Interviewer: The target is nuclear transport factor 2 from Periophthalmus magnuspinnatus: MFSQKQHQEEAQQVGSQFVRYYYNLFDTDRQQLQNLYTPESLLYWHGEVCRGSTQISSGITNLPFNKIVHVITTDDHQLTPQNYILSMVIGQLQMDSNRPVNFHETFLLKKESQSWMLINQAFRFTS

The starting antibody Fv, numbered sequentially along each chain: VH: QVQLLESGAVLARPGTSVKISCKASGFTYKYPITHWVKQRPGQGLEWIGGNIPGFGATMYDPKFQGRVTITADTSTSTVFMELSSLRSEDTAVYYCARTGPSGEIYWGQGTLVTVSS VL: DIQMTQSPSSLSASVGDRVTITCKASQDVYKYLSWYQQKPEKAPKSLIYYAKNLADGVPSRFSGSGSGTDYTLTISSLQPEDFATYYCLQDFRFLLTFGGGTKVEIK

Predicted starting complex, target first:
């Protein structure tokens, strides 16, 4: 019998591992991010929407930089009533040799079969 | 209290495959990241690959890509590493390592694989 | 790949000495730098994680410092049980990379 505390701790662990994996992949091989999305996934990038894994991956792949590093400052993860994982990230990113900039990103993960899929996502620079 | 137990030592011929296991006990979380690390006699530590079971994701060092397969059975808290097309330089101790809740890594006792003709 | 260069490769010291081991990364690892102790024919043991945090059960004579590409492990007063090889490890990337190790021999 799983307690609510155990489910919350599991969600925190999965969420934390997901955001580390996501940014690692983004920074080193962002074409592989497509595998994290579904046809129904939504990405909001400063209010502009991309729908589905193909459009989202194309948008990410076409971003105008050669080198990027994401560094997580704070991340929070919780299990929703629908058993999704809601994740919030605050961090800094550096594109090429530019000054690092602050960002905020939110992820919603849904478990499908034996893996978690990224179904909703919103990104903004915060300054 | 967290323990990682690896399968026993293996003596193998060149060109064959070996599959070693890493079973965890004392873990309270379902999706631990697992790494496999190689250490040749008298040498340093070398990462082979890792498994992220919550997403079905596995990453490999390009040096081992195509010869190594990492799989997991979450119901038994066991991760496997299979290395194929064995050669003499694969003679080493193979460690599994899993992340703990505070970010430190717990290590298995190591599995000696000896490849001899 | 992030390359980790560890120095010295070996050293000899007396019980009570202050020992300093350095690790340089080929790029910023943002303090995702850990230190491990390994004795002959034993698995590595965690000492320090996130550059400066002492792992559970590790004596306070061990300390870590550094940022960016340059990191240091210090043993403030060497004890007989500290004879071992020490490795740094970056885990900023999942493709983990290790320093070449520093063998500490007690005179």
């Amino acid at each position: 019998m799983f307690s609510q505390k155990q489910h919350q701790e599991e969600a925190q662990q999965v969420g934390s591992q997901f955001v580390r994996y996501y940014y690692n992949l983004f920074d080193t091989d962002r074409q592989q991010l497509q595998n994290l999305y579904t046809p129904e996934s939504l990405l909001y990038w400063h209010g502009e929407v991309c729908r589905g894994s193909t459009q989202i991956s194309s948008g990410i792949t076409n971003l105008p930089f050669n080198k990027i590093v994401h560094v997580i400052t704070t991340d929070d993860h919780q299990l929703t009533p629908q058993n999704y994982i809601l994740s919030m990230v605050i961090g800094q990113l550096q594109m090429d040799s530019n000054r690092p900039v602050n960002f905020h990103e939110t992820f919603l993960l849904k478990k499908e079969s034996q893996s978690w899929m990224l179904i909703n996502q919103a990104f903004r620079f915060t300054s | 209290q967290v323990q990682l137990l690896e399968s026993g030592a293996v003596l193998a011929r060149p060109g064959t495959s070996v599959k070693i296991s890493c079973k965890a006990s004392g873990f309270t979380y379902k999706y631990p990241i697992t790494h496999w690390v190689k250490q040749r006699p008298g040498q340093g530590l070398e990462w082979i690959g890792g498994n992220i079971p919550g997403f079905g994701a596995t990453m490999y060092d390009p040096k081992f890509q195509g010869r190594v397969t990492i799989t997991a059975d979450t119901s038994t808290s066991t991760v496997f590493m299979e290395l194929s097309s064995l050669r003499s330089e694969d003679t080493a101790v193979y460690y599994c390592a899993r992340t703990g809740p505070s970010g430190e890594i717990y290590w298995g006792q190591g599995t000696l694989v000896t490849v001899s003709s | 790949d992030i390359q980790m260069t560890q120095s010295p490769s070996s050293l000899s010291a007396s019980v009570g000495d202050r020992v300093t081991i350095t690790c340089k990364a080929s790029q910023d690892v943002y303090k995702y730098l850990s230190w491990y102790q390994q004795k002959p024919e034993k698995a590595p043991k965690s000492l320090i994680y996130y550059a400066k945090n002492l792992a559970d059960g590790v004596p306070s004579r061990f300390s870590g410092s550094g940022s960016g590409t340059d990191y240091t492990l210090t043993i403030s007063s060497l004890q007989p049980e500290d004879f071992a090889t020490y490795y740094c490890l970056q885990d900023f990337r999942f493709l983990l990379t290790f320093g070449g190790g520093t063998k500490v021999e007690i005179k």

Where do they meet?

Designer: VH covers a helical stretch of the target from Glu10 to Tyr21, plus Lys111 and Trp116. VL continues from target Arg20 to Thr28 and reaches a strand at Val69 and Val71. All structures and binding effects here come from a prediction model, not from laboratory experiments.

Interviewer: What does VL Arg93→Asn do, in CDR-L3?

Designer: It is expected to hurt badly. The arginine lies against target Asp27 and Thr28, forming a salt bridge with Asp27. Asparagine is shorter and neutral, and no reliable binding pose emerges.

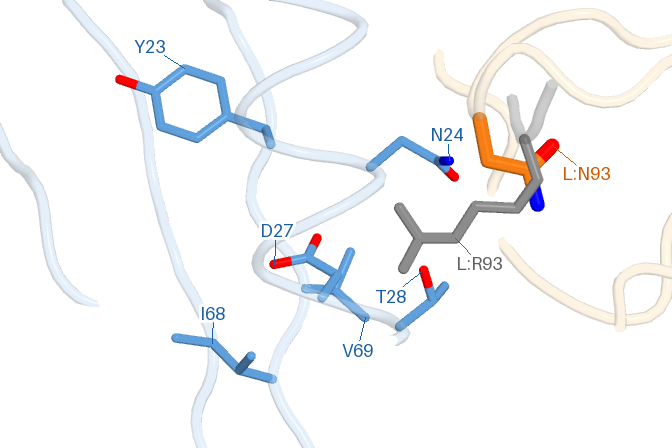
VL Arg93→Asn near target Asp27 and Thr28, with the old side chain gray, the new orange and target residues blue. Throughout, dashed lines are the polar contacts of just the one model drawn; the text counts only contacts that most of the models share.

Interviewer: And VH Tyr29→Ser with VH Gly54→Leu?

Designer: The pair scores far below the template. Tyr29 rests on target Gln13, and Gly54 shares a backbone hydrogen bond with target Trp116. The variant's placement is uncertain; lost packing, crowding by leucine, or both could be responsible.

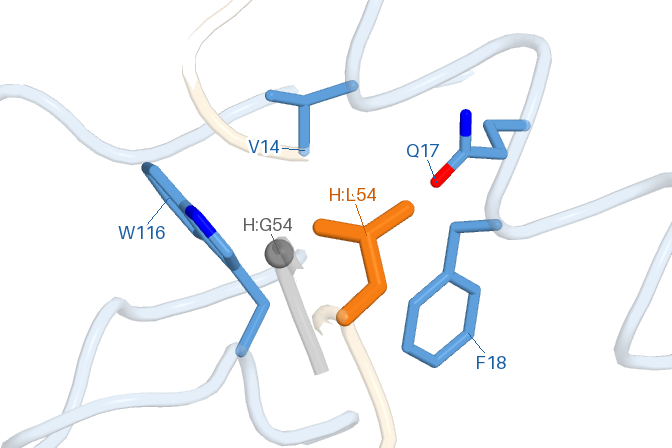
VH Gly54→Leu near target Val14, Gln17, Phe18 and Trp116.

Interviewer: What about VL Tyr30→Leu with VL Arg93→Ser?

Designer: They are predicted to be very harmful, leaving no trustworthy pose. They replace a ring lying on target Val69 and Val71 and remove the charge facing Asp27. The earlier asparagine result suggests that losing Arg93 could suffice.

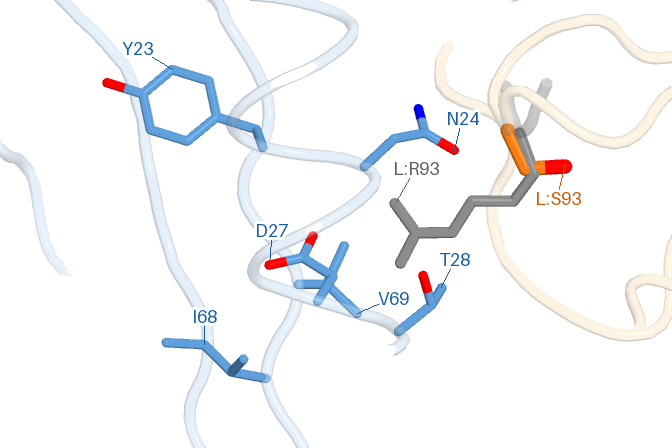
VL Arg93→Ser, laid onto the template's pose, near target Asp27 and Thr28.

Interviewer: Next is VH Gly54→Ala, in CDR-H2.

Designer: The modelled interface improves, and this becomes the template. The backbone bond to target Trp116 survives, VH Tyr31 gains a hydrogen bond to that tryptophan, and VH Phe55 now touches target Tyr21. The small methyl group may steady the loop without crowding it.

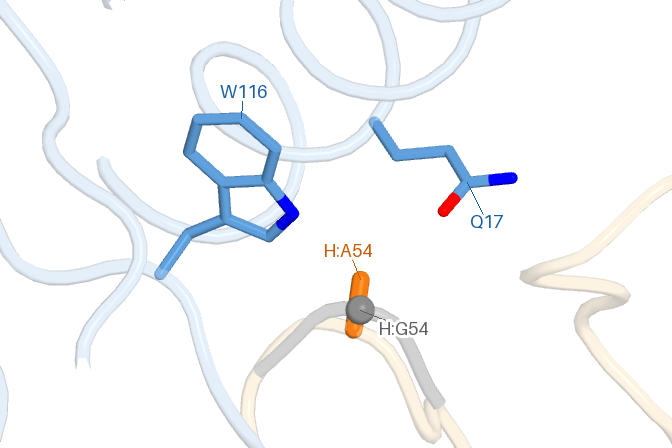
VH Gly54→Ala beside target Gln17 and Trp116.

Interviewer: How does VL Leu96→Phe fare?

Designer: The modelled interaction gets much weaker. Neither residue consistently touches the target, but VL Phe92 and Phe94 both lose backbone hydrogen bonds to target Asn24. The larger ring probably disturbs CDR-L3 indirectly.

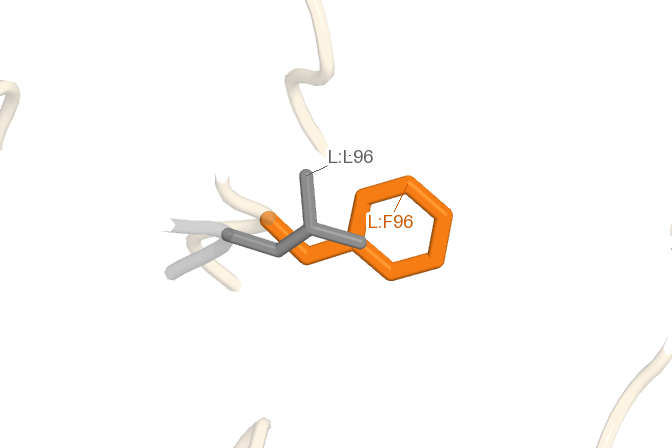
VL Leu96→Phe, with no target residue near enough to draw.

Interviewer: And VH Ala57→Leu with VL Phe94→Leu?

Designer: That combination scores far below the template. Both original residues contact target Tyr21, and Phe94 also packs against Asn24 and bonds to it through the backbone. With two changes around one tyrosine and no dependable pose, I cannot separate their effects.

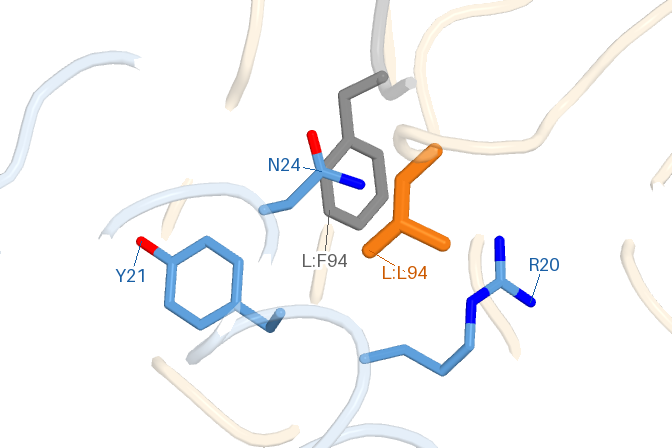
VL Phe94→Leu, laid onto the template's pose, near target Arg20, Tyr21 and Asn24.

Interviewer: What about VL Phe94→Tyr?

Designer: It is predicted to be harmless but no better, so Phe94 stays. Tyrosine keeps the backbone bond to target Asn24, though the packing against Tyr21 and Asn24 drops away. The contacts don't explain why that costs so little.

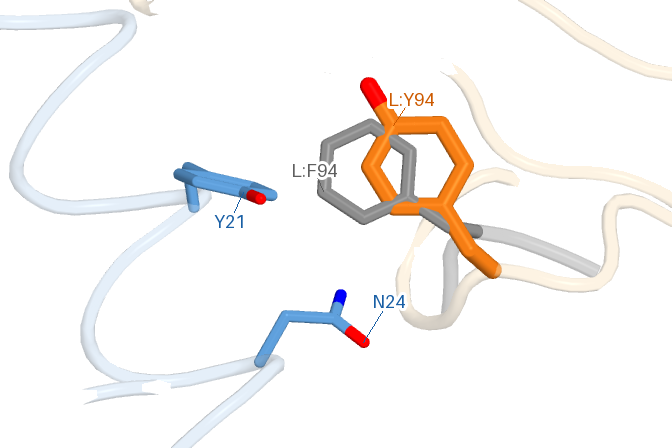
VL Phe94→Tyr beside target Tyr21 and Asn24.

Interviewer: What happens with VL Phe92→Arg?

Designer: The modelled interface deteriorates sharply. Phenylalanine lies on target Val69 and bonds to Asn24 through its backbone; arginine instead touches target Ile72 and bonds to its backbone. VL Tyr30, Tyr32 and Arg93 also lose packing, although Phe94 picks up target Arg20. A charged chain seems poorly suited to this hydrophobic spot.

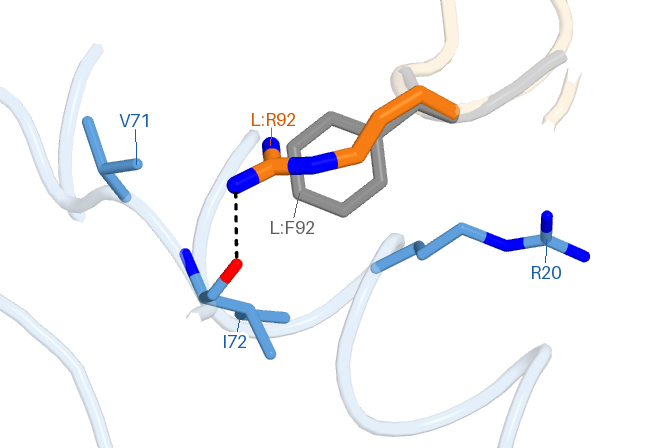
VL Phe92→Arg near target Arg20, Val71 and Ile72, with the old binder laid onto the new pose.

Interviewer: And VH Ile52→Leu, in CDR-H2?

Designer: It is expected to help, and it joins the template. Both isomers sit against target Tyr21, so the contacts offer no explanation. Leucine branches farther from the backbone, which may fit the ring better.

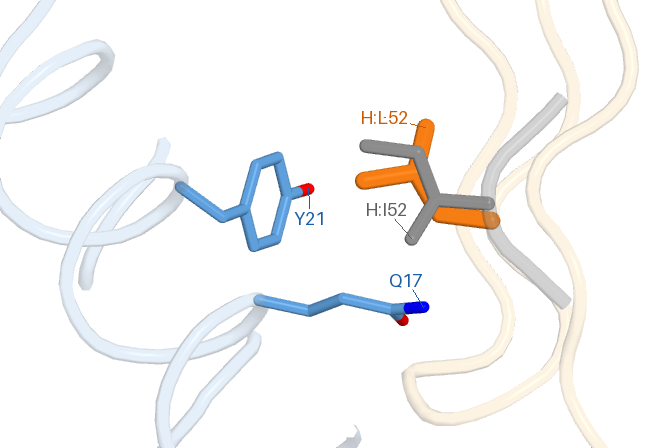
VH Ile52→Leu beside target Gln17 and Tyr21.

Interviewer: How does VL Phe92→Arg behave on this template?

Designer: Again it is predicted to be very harmful. Arginine now bonds to the backbone of target His70, the contacts with Val69 and Asn24 vanish, and VL Arg93 stops packing on target Asp27. Neither backbone partner appears to compensate.

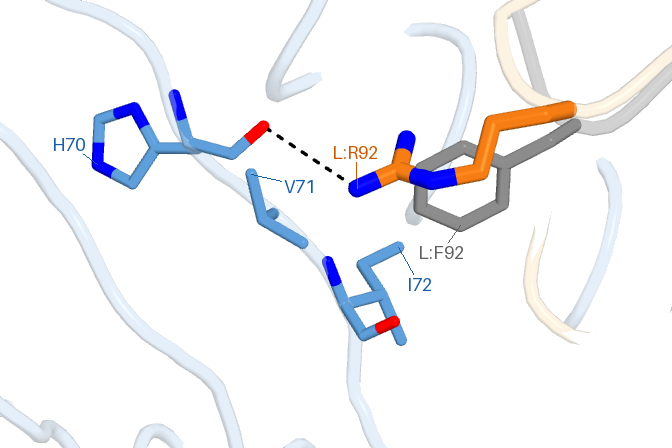
VL Phe92→Arg near target His70, Val71 and Ile72, with the old binder laid onto the new pose.

Interviewer: What about VL Tyr32→Leu, in CDR-L1?

Designer: The modelled interaction gets weaker. Tyrosine lies against target Arg20, whereas leucine only grazes it. Aromatic rings suit arginine's flat, charged end, and the new contact between VL Phe94 and Arg20 apparently doesn't make up the loss.

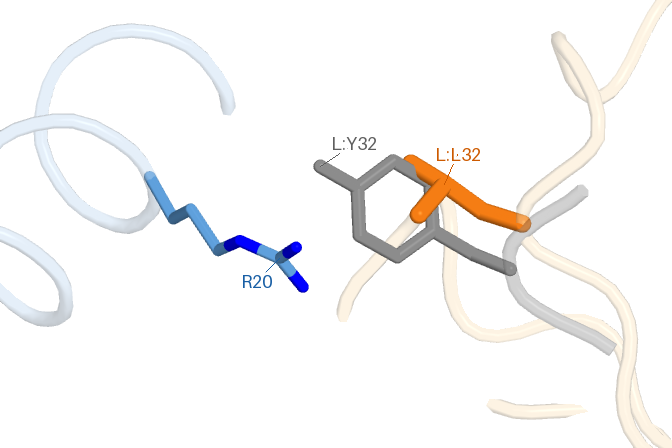
VL Tyr32→Leu beside target Arg20.

Interviewer: And VH Lys30→Thr with VL Phe94→Leu?

Designer: Together they are expected to hurt. Threonine keeps the packing on target Glu10, adds a hydrogen bond to it and removes a like charge near target Lys111. Leucine touches target Gln17, Arg20 and Tyr21, but positions 92 and 94 both lose their bonds to Asn24. That loss is a plausible cause, though neither mutation is isolated.

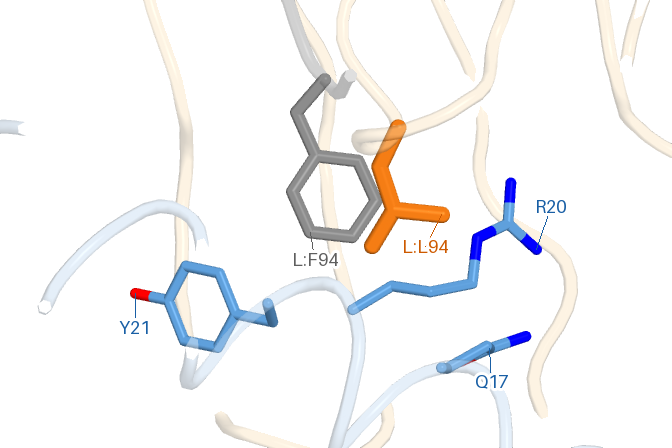
VL Phe94→Leu near target Gln17, Arg20 and Tyr21, with the old binder laid onto the new pose.

Interviewer: Next come VH Gly56→Ser and VH Thr99→Glu.

Designer: The pair scores above the template, and both carry forward. Glycine only brushes target Ser115, while serine hydrogen-bonds to the backbone of target Gln114. In CDR-H3, Thr99 has no lasting contact, but glutamate forms a salt bridge with target Arg20. That arginine trades its contacts with VL Tyr32 and Asp91 for packing with VL Phe94. Either mutation, or both, may supply the gain.

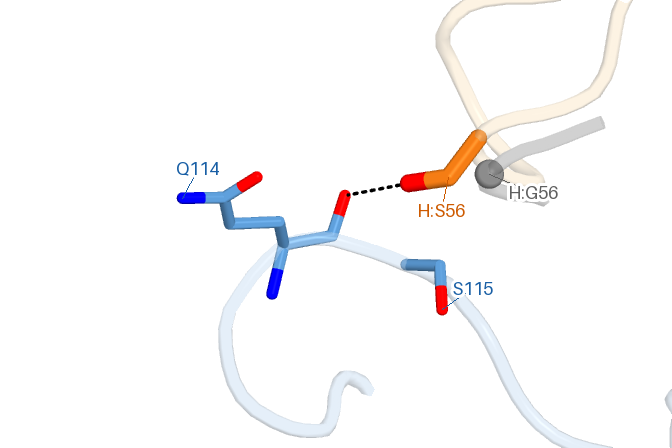
VH Gly56→Ser beside target Gln114 and Ser115.

Interviewer: What does the reversal VH Leu52→Ile do?

Designer: The modelled interface deteriorates greatly, so leucine stays. Both still contact target Tyr21. Agreement with the earlier step suggests that side-chain shape matters here.

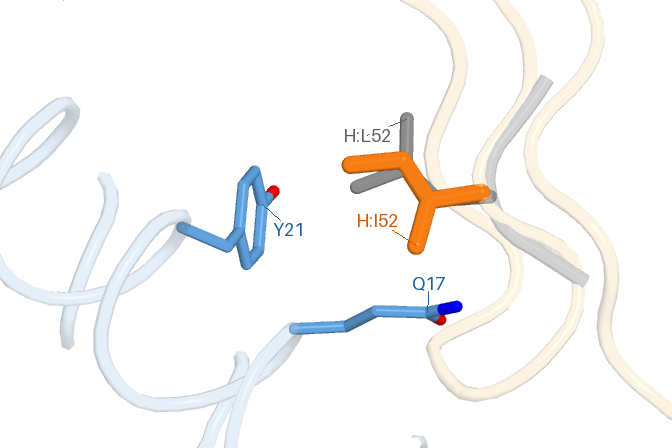
VH Leu52→Ile beside target Gln17 and Tyr21.

Interviewer: And VL Arg93→Tyr?

Designer: It is expected to hurt severely. Tyrosine gives up target Asp27 and Thr28 and merely skims His70 and Val71. VL Phe92 gains target Ile72 but loses its Asn24 bond, while VL Tyr30 loses packing on Val69 and VH Tyr31 on Trp116. Every replacement tried here lacks arginine's charge, pointing to the salt bridge.

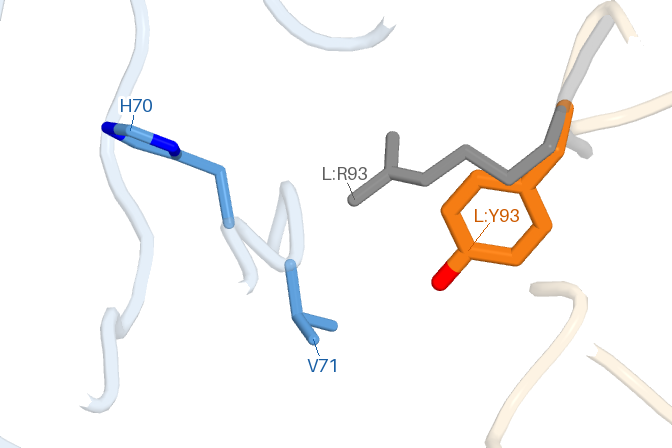
VL Arg93→Tyr near target His70 and Val71, with the old binder laid onto the new pose.

Interviewer: Which design comes out best?

Designer: The one with VH Ile52→Leu, Gly54→Ala, Gly56→Ser and Thr99→Glu. It scores far above the start, with a confidently predicted interface: VH: QVQLLESGAVLARPGTSVKISCKASGFTYKYPITHWVKQRPGQGLEWIGGNLPAFSATMYDPKFQGRVTITADTSTSTVFMELSSLRSEDTAVYYCAREGPSGEIYWGQGTLVTVSS VL: DIQMTQSPSSLSASVGDRVTITCKASQDVYKYLSWYQQKPEKAPKSLIYYAKNLADGVPSRFSGSGSGTDYTLTISSLQPEDFATYYCLQDFRFLLTFGGGTKVEIK

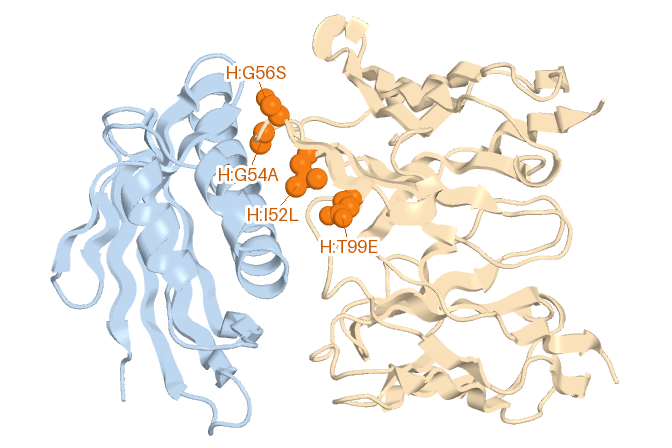
The final complex, target pale blue and binder pale orange, with changed side chains as orange spheres.

Interviewer: What does this target want from a binder?

Designer: The predictions favor close hydrophobic packing around target Val14, Tyr21 and Trp116, with leucine at VH 52 and a small alanine at VH 54. VH Tyr31 and Phe55 also cover this patch, though neither is varied. Target Asp27 calls for arginine at VL 93, and the Val69 region suits phenylalanine at VL 92. VL 94 accepts phenylalanine or tyrosine, both preserving the backbone bond to Asn24. As a pair, VH Glu99 facing target Arg20 and VH Ser56 facing Gln114 are also favored.

The predictions argue against neutral replacements at VL 93, arginine at VL 92, leucine at VL 32, isoleucine at VH 52 and a bulky ring at VL 96. Leucine at VH 54, VH 57 or VL 94 is suspect too, but only from paired mutations.